Biochemist: The target is yeast Proteasome chaperone 1: MLFKQWNDLPEPKHLLDLPEISKNLQSLEVCPVPKVEFPQDLDVPQYSTAVITTKIMNPLFPKNLLQLTSIGEIKTTLTVKSPSLPQSSGKHSWNYDENFPNEVDPDQKNDTADETVYGFSFPIYSFGKTLLFSMEENFISISPIFGNMISRSIISQLAQFSPDIIVIGTSDKIASMKVMTENECTLQPPEFITGFIGSVLTQLIVGPSKGLKFKCLVAPSEGPNGFEKLSLSDMGSLVDLCGQWLGFEPSRYSEECYRLWRCDSAAIGAQSGLYI

The starting design is a 71-residue minibinder: SALEKLFNSHLEAAEKKGDYEMLYEIASFFIYTDEGLKKLEKLAKKYSGTDIGKKLKALIKAYKEEQKESS

The two are predicted to dock like this:
């Protein structure tokens, strides 16, 4: 492997494993609901700032400059009921499992085989008085409710002590860098934000915890989730604004961020001749 | 808010173009409000018997079950 992906995300093999199950459940939508657990011993009220971002933005938080400390993790579990298929023993009658539950439910009930349980853990970092949530977005593509449950859980925890919230993300549906707050939206039609960051913004603006103060920075990007590419100009703006908002020393911070961006570009599959 | 209005206009545009994957993602953002849940239920009924209608119904069911388990 010449290029190691920064987020250590292979192609979504768990989705490839699921197609065999989905093929046998052809007409059924799988909408698994994660259980999301925050660490009970985490003293979050001591922090004055919270940063919510995706793993592609990790170069903005260089571990060797910030002395990032892992203080806990968000544990998620996702249970997928896959094995009812082998016990259907051929060809009874997917066409009636929703309309004729009595004939299918007892068989599925009696033939319940092992559930597949996926565990995903997302570390919570701190530096100084700042919490950092950097989410691995590739697992969110399994189901939109996965991302929504995680974003809801994070915002619900932050609402208990109302830190300054900073959201950093990307979108392939904006033409230029966007800065937003609880009072100001710079998005103009047809601009839009999807994925985990779109879910976080929705929680902050229309969710039960609306009214929290936040600053949101979204850079234009290209490519699939988890493999986004940004222009050098947009990377520069991210470094400048993030450094300013968090009070980092500009020249050392900038140098370190760009060093990490070069490594991530090579790991994500950017051509090795690309100079930053 | 202007962001909520923008998200609603994109939901309508996705439906009009038949972009059901985008429709599903945008609709899922709003499930946490009473108004949004009602809109999702209307969409699930409108597309009943289709793949997108089944996906929307499963999403709504999953959310309601999660609501019962949370305090």
């Amino acid at each position: 492997m010449l290029f190691k992906q920064w987020n250590d995300l292979p192609e979504p093999k768990h989705l490839l494993d699921l197609p065999e199950i989905s093929k046998n459940l052809q007409s059924l939508e799988v909408c698994p609901v994660p259980k999301v657990e925050f660490p009970q011993d985490l003293d979050v009220p001591q922090y004055s700032t919270a940063v919510i971002t995706t793993k592609i933005m990790n170069p903005l938080f260089p571990k060797n400059l910030l002395q990032l400390t892992s203080i806990g993790e968000i544990k998620t579990t996702l249970t997928v009921k896959s094995p009812s298929l082998p016990q259907s023993s051929g060809k009874h009658s997917w066409n009636y499992d929703e309309n004729f539950p009595n004939e299918v439910d007892p068989d599925q009930k009696n033939d319940t085989a092992d559930e597949t349980v996926y565990g995903f853990s997302f570390p919570i970092y701190s530096f100084g008085k700042t919490l950092l949530f950097s989410m691995e977005e590739n697992f969110i593509s399994i189901s939109p409710i996965f991302g929504n449950m995680i974003s809801r859980s994070i915002i619900s925890q932050l609402a208990q002590f109302s830190p300054d919230i900073i959201v950093i993300g990307t979108s392939d549906k904006i033409a230029s860098m966007k800065v937003m707050t609880e009072n100001e939206c710079t998005l103009q039609p047809p601009e839009f934000i999807t994925g985990f960051i779109g879910s976080v913004l929705t929680q902050l603006i229309v969710g039960p915890s609306k009214g929290l103060k936040f600053k949101c920075l979204v850079a234009p990007s290209e490519g699939p989730n988890g493999f986004e590419k940004l222009s050098l100009s947009d990377m520069g703006s991210l470094v400048d604004l993030c450094g300013q908002w968090l009070g980092f020393e500009p020249s050392r911070y900038s140098e370190e961020c760009y060093r990490l961006w070069r490594c991530d570009s090579a790991a994500i599959g950017a051509q090795s001749g690309l100079y930053i | 808010s202007a962001l909520e209005k923008l998200f609603n206009s994109h939901l309508e545009a996705a439906e009009k173009k038949g972009d059901y994957e985008m429709l599903y993602e945008i609709a899922s953002f709003f499930i946490y409000t009473d108004e949004g849940l009602k809109k999702l239920e209307k969409l699930a009924k409108k597309y009943s018997g289709t793949d997108i209608g089944k996906k929307l119904k499963a999403l709504i069911k999953a959310y309601k079950e999660e609501q019962k388990e949370s305090s």

Where do they meet?

Structural biologist: Binder helices 1 and 2 cover the target's L187–G195 loop and the helix running through T202 and V206. Helix 2 also reaches target P144 and N148, while helix 4 lies along target E29–V33. All structures here are computed, so every binding effect is a prediction, not a measurement.

Biochemist: The first candidate combines Y24→W, K55→M and Y63→W. Binder Y24 rests on target P144, K55 has no lasting contact, and Y63 grazes target I145 and R152.

Structural biologist: It ranks lower than the start, which remains the working design. No reliable binding arrangement emerges, so contacts cannot tell us which substitution is responsible.

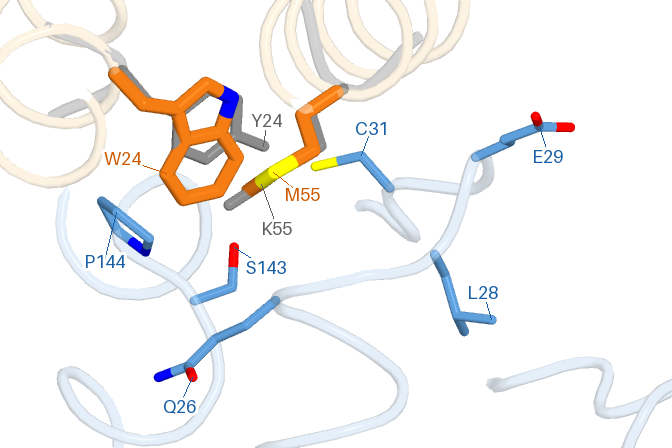
Y24→W and K55→M near target E29, C31 and P144, with old side chains gray, new ones orange and target residues blue. Only one of the repeated predictions is pictured each time, with dashes for its possible hydrogen bonds; some don't hold up in repeat predictions, and the text doesn't count them.

Biochemist: What about L59→M with E69→D? Binder L59 touches target C31 and I145; E69 has no regular partner.

Structural biologist: Predicted binding is unchanged, so neither is kept. M59, similarly hydrophobic, reaches the same residues, and D69 only brushes target K35.

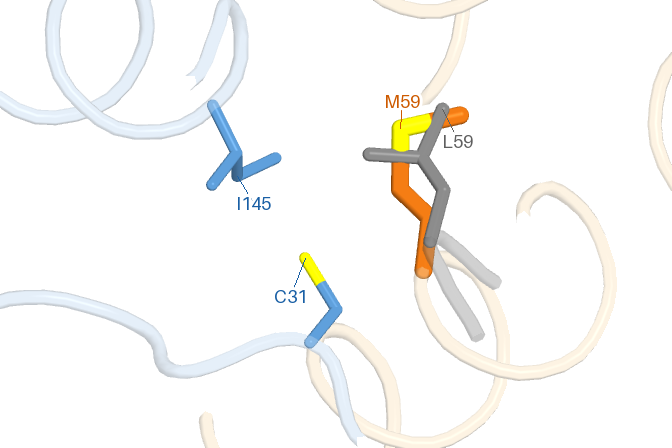
L59→M with target C31 and I145.

Biochemist: And K54→H with A62→L? Binder K54 skims target E29, and A62 sits against target C31.

Structural biologist: The pair is predicted to diminish binding and is dropped. L62 adds target V33, while H54 loses touch with E29. Either crowding at 62 or the loss of positive charge near E29 could be responsible.

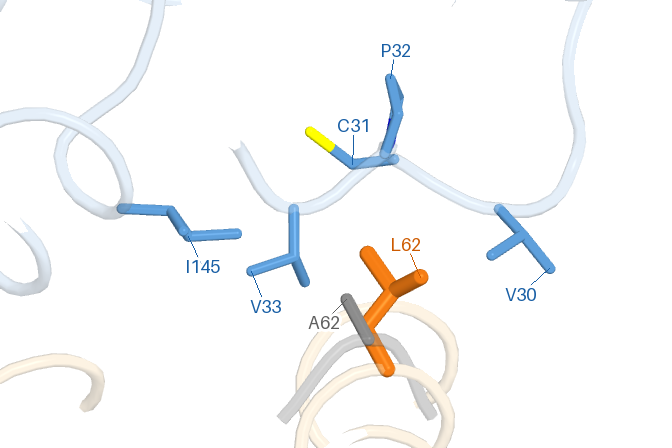
A62→L with target C31, V33 and I145.

Biochemist: Take E25→Q, I26→V and K54→R. Binder E25 lies on target T194 and hydrogen-bonds to the G195 backbone, I26 meets target F192, and K54 skims target E29.

Structural biologist: Predicted affinity rises, and this becomes the working design. Q25 and R54 touch their neighbors only lightly. V26 keeps target F192, which binder F29 now reaches too, though some contacts fade elsewhere. Perhaps the smaller valine makes room, but no substitution can be credited alone.

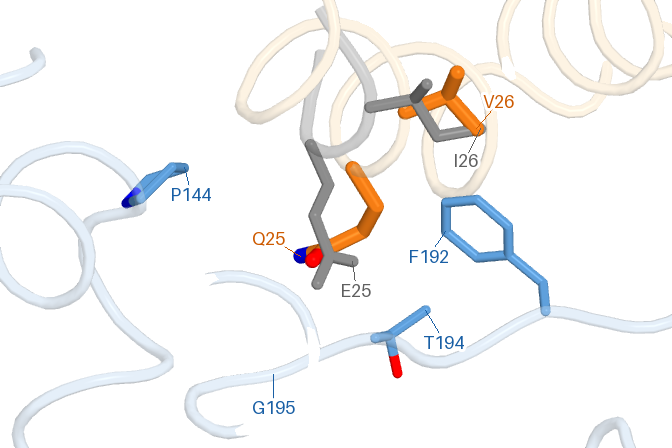
E25→Q and I26→V with target F192, T194 and G195.

Biochemist: How do H10→Y and Y32→L fare? Binder H10 contacts target P190 and F192 and hydrogen-bonds to the E191 backbone; Y32 leans on target N148.

Structural biologist: They rank far lower and are discarded. Y10 keeps that bond and adds target P189, and L32 adds target Q203, but the binder shifts and its M22 loses target K173. The new contacts may come at the expense of overall fit.

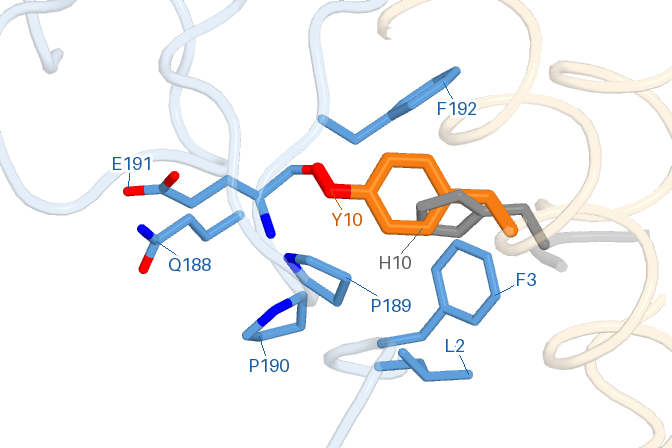
H10→Y with target P189, P190, E191 and F192.

Biochemist: What does F29→N do? Binder F29 spans target F192, T194, G198, S199 and T202.

Structural biologist: Predicted affinity falls sharply, so F29 stays. Asparagine only grazes this surface and misses F192. A small polar amide probably cannot replace a broad ring over the shallow patch around target G198.

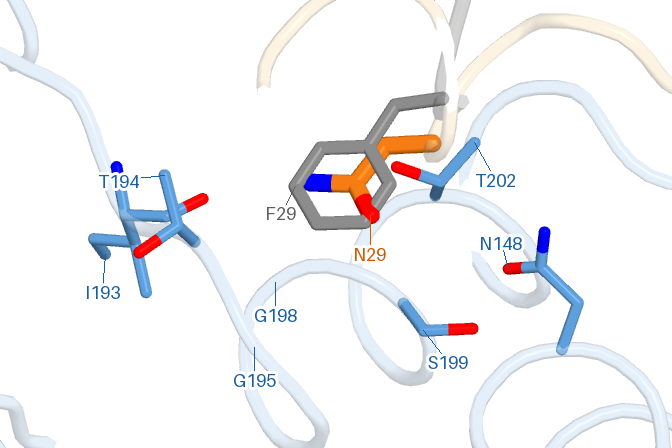
F29→N with target T194, G198, S199 and T202.

Biochemist: Consider A13→W, where the binder's alanine makes no consistent contact.

Structural biologist: That is predicted to boost binding, and it joins the working design. W13 lies against target P189 and P190, while nearby contacts rearrange. Aromatic faces pack well on proline rings, so the indole probably covers surface that alanine cannot reach.

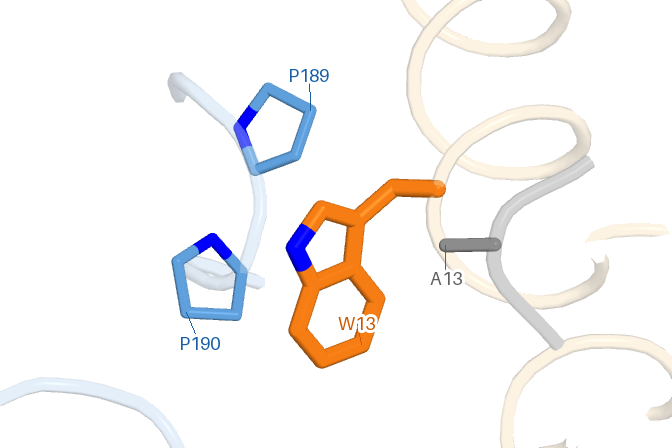
A13→W with target P189 and P190.

Biochemist: Suppose we make Y32→I and T33→L. Binder Y32 now touches target N148 and R152, and T33 just brushes target V206.

Structural biologist: Predicted binding is reduced, so both are left out. L33 settles on V206, but I32 trades its partners for target T202 and Q203, and binder F29 loses T202. Both candidates replacing Y32 rank lower, hinting that its ring matters, though neither isolates it.

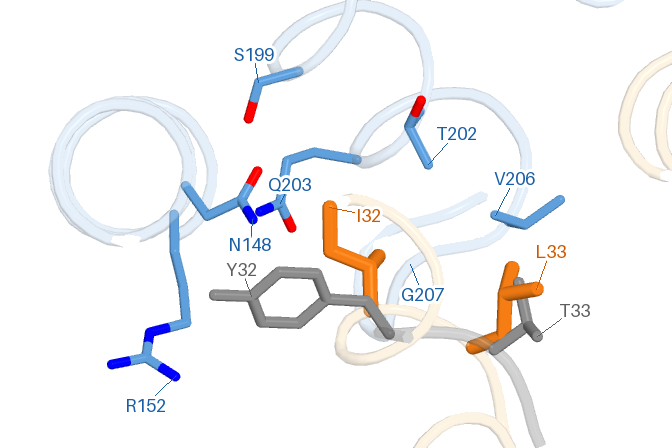
Y32→I and T33→L with target N148, R152, Q203 and V206.

Biochemist: What about A58→R? The binder's alanine rests against target E29.

Structural biologist: It is predicted to be very harmful, and alanine stays. R58 touches target E29 and C31 and hydrogen-bonds to the target's L28 backbone. However, binder R54 loses E29, A62 loses C31 and Y32 loses target R152. The long side chain probably disturbs how helix 4 sits, despite its complementary charge.

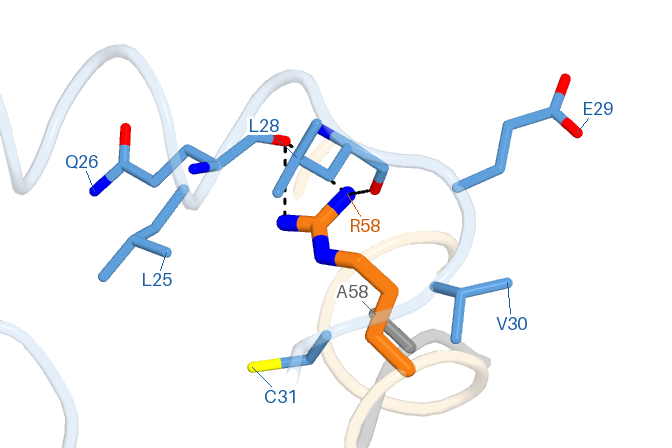
A58→R with target L28, E29 and C31.

Biochemist: Now E21→D with S28→L. Binder E21 has no stable partner; S28 touches target P144 and hydrogen-bonds through its backbone to target N148.

Structural biologist: Predicted binding is improved, and both enter the working design. D21 still has no partner, while L28 keeps the same contacts. Binder M22 regains target K173, although contacts with target I145 and R152 slip. Leucine may cover the proline better and favor the helix, but D21 could contribute too.

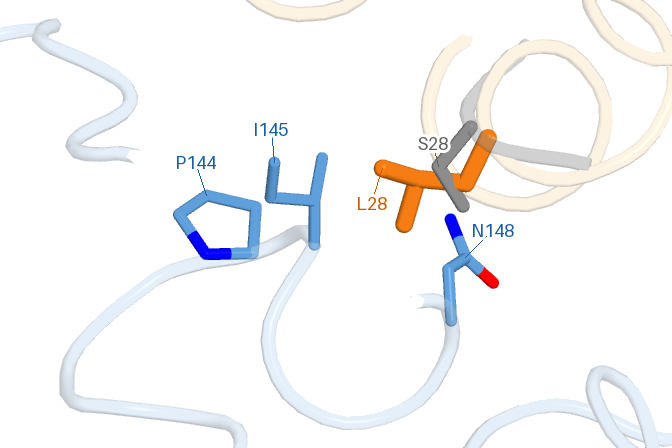
S28→L with target P144, I145 and N148.

Biochemist: And L3→I with D51→H? Binder L3 meets target I205 and V206, while D51 sits near the similarly charged target E29.

Structural biologist: The candidate ranks about level, so the working design stands. I3 keeps both hydrophobic partners, and H51 hydrogen-bonds to E29. Removing the repulsion looks attractive, yet the pair brings no net predicted gain.

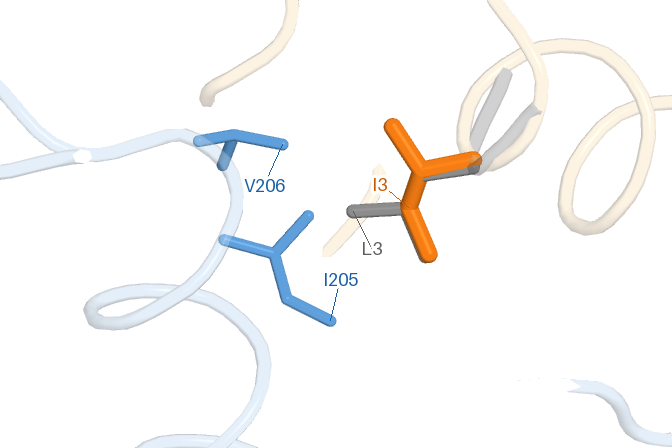
L3→I with target I205 and V206.

Biochemist: What of K55→R? Binder K55 now lies against target E29.

Structural biologist: It is predicted to be harmless, but is not adopted. R55 keeps the charge without a persistent contact, suggesting that this particular contact matters little.

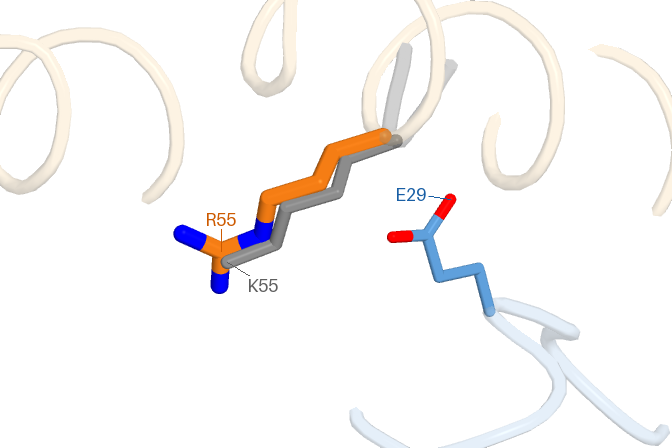
K55→R with target E29.

Biochemist: How about F29→I with D51→E? Binder F29 still covers target F192, T194, G198, S199 and T202, and D51 neighbors target E29.

Structural biologist: Predicted affinity falls steeply, and neither is retained. I29 loses S199, and E51 finds no steady partner. A branched side chain may cover this patch less well than a flat ring, although E51's effect cannot be separated.

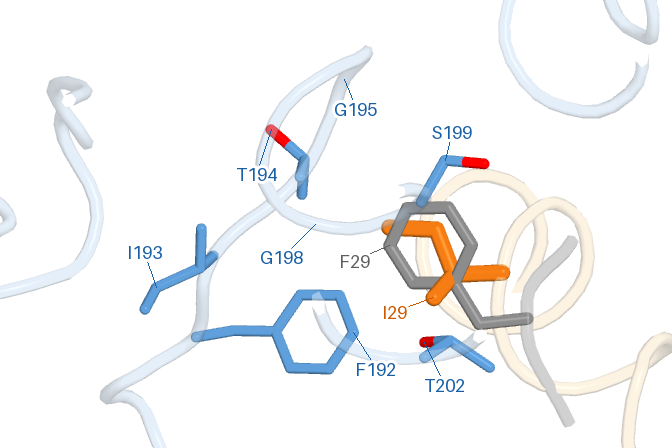
F29→I with target F192, T194, G198, S199 and T202.

Biochemist: And F29→Y, starting from those same phenylalanine contacts?

Structural biologist: It ranks lower, so phenylalanine remains. Y29 keeps every partner and adds a hydrogen bond to the target's G195 backbone. That bond may not repay the cost of stripping water from the hydroxyl and fitting it in.

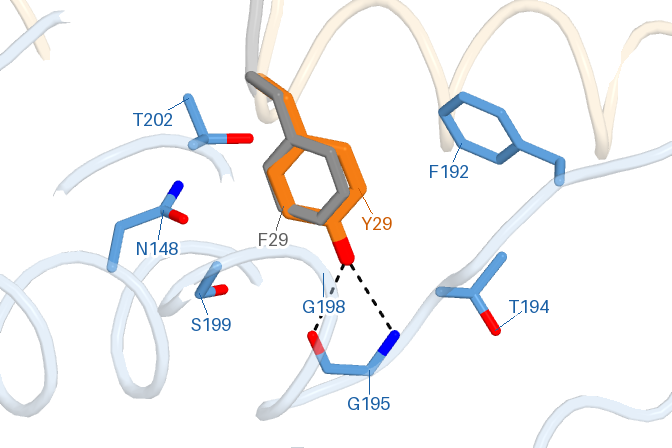
F29→Y with target F192, G195, G198 and T202.

Biochemist: What happens with Q25→E and E65→M? Binder Q25 touches target T194, and E65 touches target V33.

Structural biologist: Predicted binding is essentially unchanged, and the working design is kept. Both new residues hold the same partners. Restoring glutamate has no evident cost here, suggesting Q25 is not essential, unless M65 compensates.

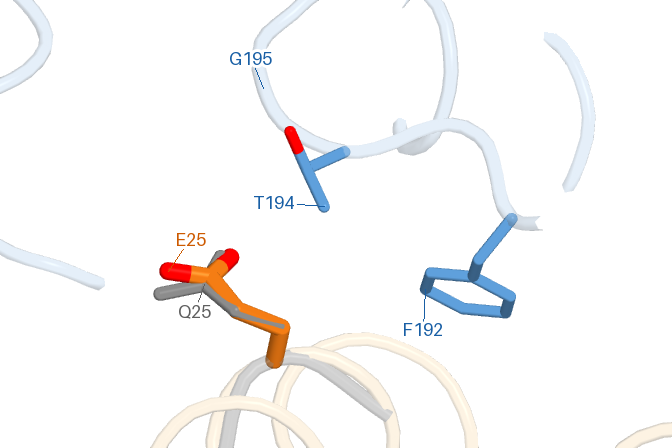
Q25→E with target F192, T194 and G195.

Biochemist: Which design is best overall?

Structural biologist: The one carrying A13→W, E21→D, E25→Q, I26→V, S28→L and K54→R. It ranks far higher than the start, with a confidently predicted interface: SALEKLFNSHLEWAEKKGDYDMLYQVALFFIYTDEGLKKLEKLAKKYSGTDIGRKLKALIKAYKEEQKESS

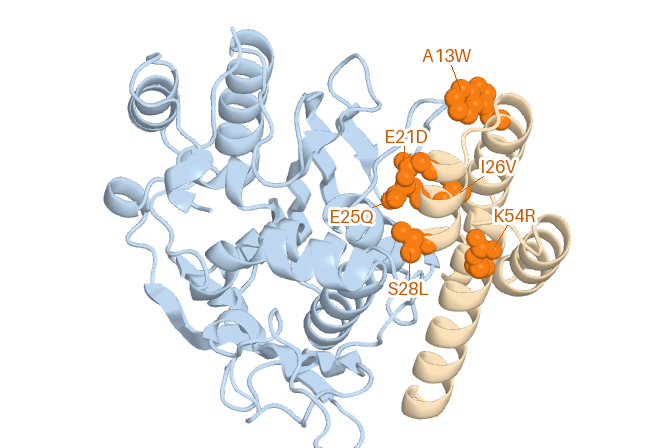
The final complex, with target pale blue, binder pale orange and side chains that differ from the start as orange spheres.

Biochemist: So what does this target want from a binder?

Structural biologist: The predictions favor phenylalanine at binder 29, across the target's F192–T202 patch, and tryptophan at 13, against target P189 and P190. Binder F7, H10 and V26 surround target F192, with H10 also bonding to the target backbone. With less certainty, they favor leucine at binder 28 beside target P144, tyrosine at 32 against target N148, and an aliphatic residue at 3 on target I205 and V206.

On helix 4, they favor alanine at 58 and perhaps 62, while binder R54 and E66 form salt bridges with target E29 and R152. They argue against polar or branched replacements at binder 29, bulk at 58, and accepting an extra hydrogen bond at the expense of surrounding packing.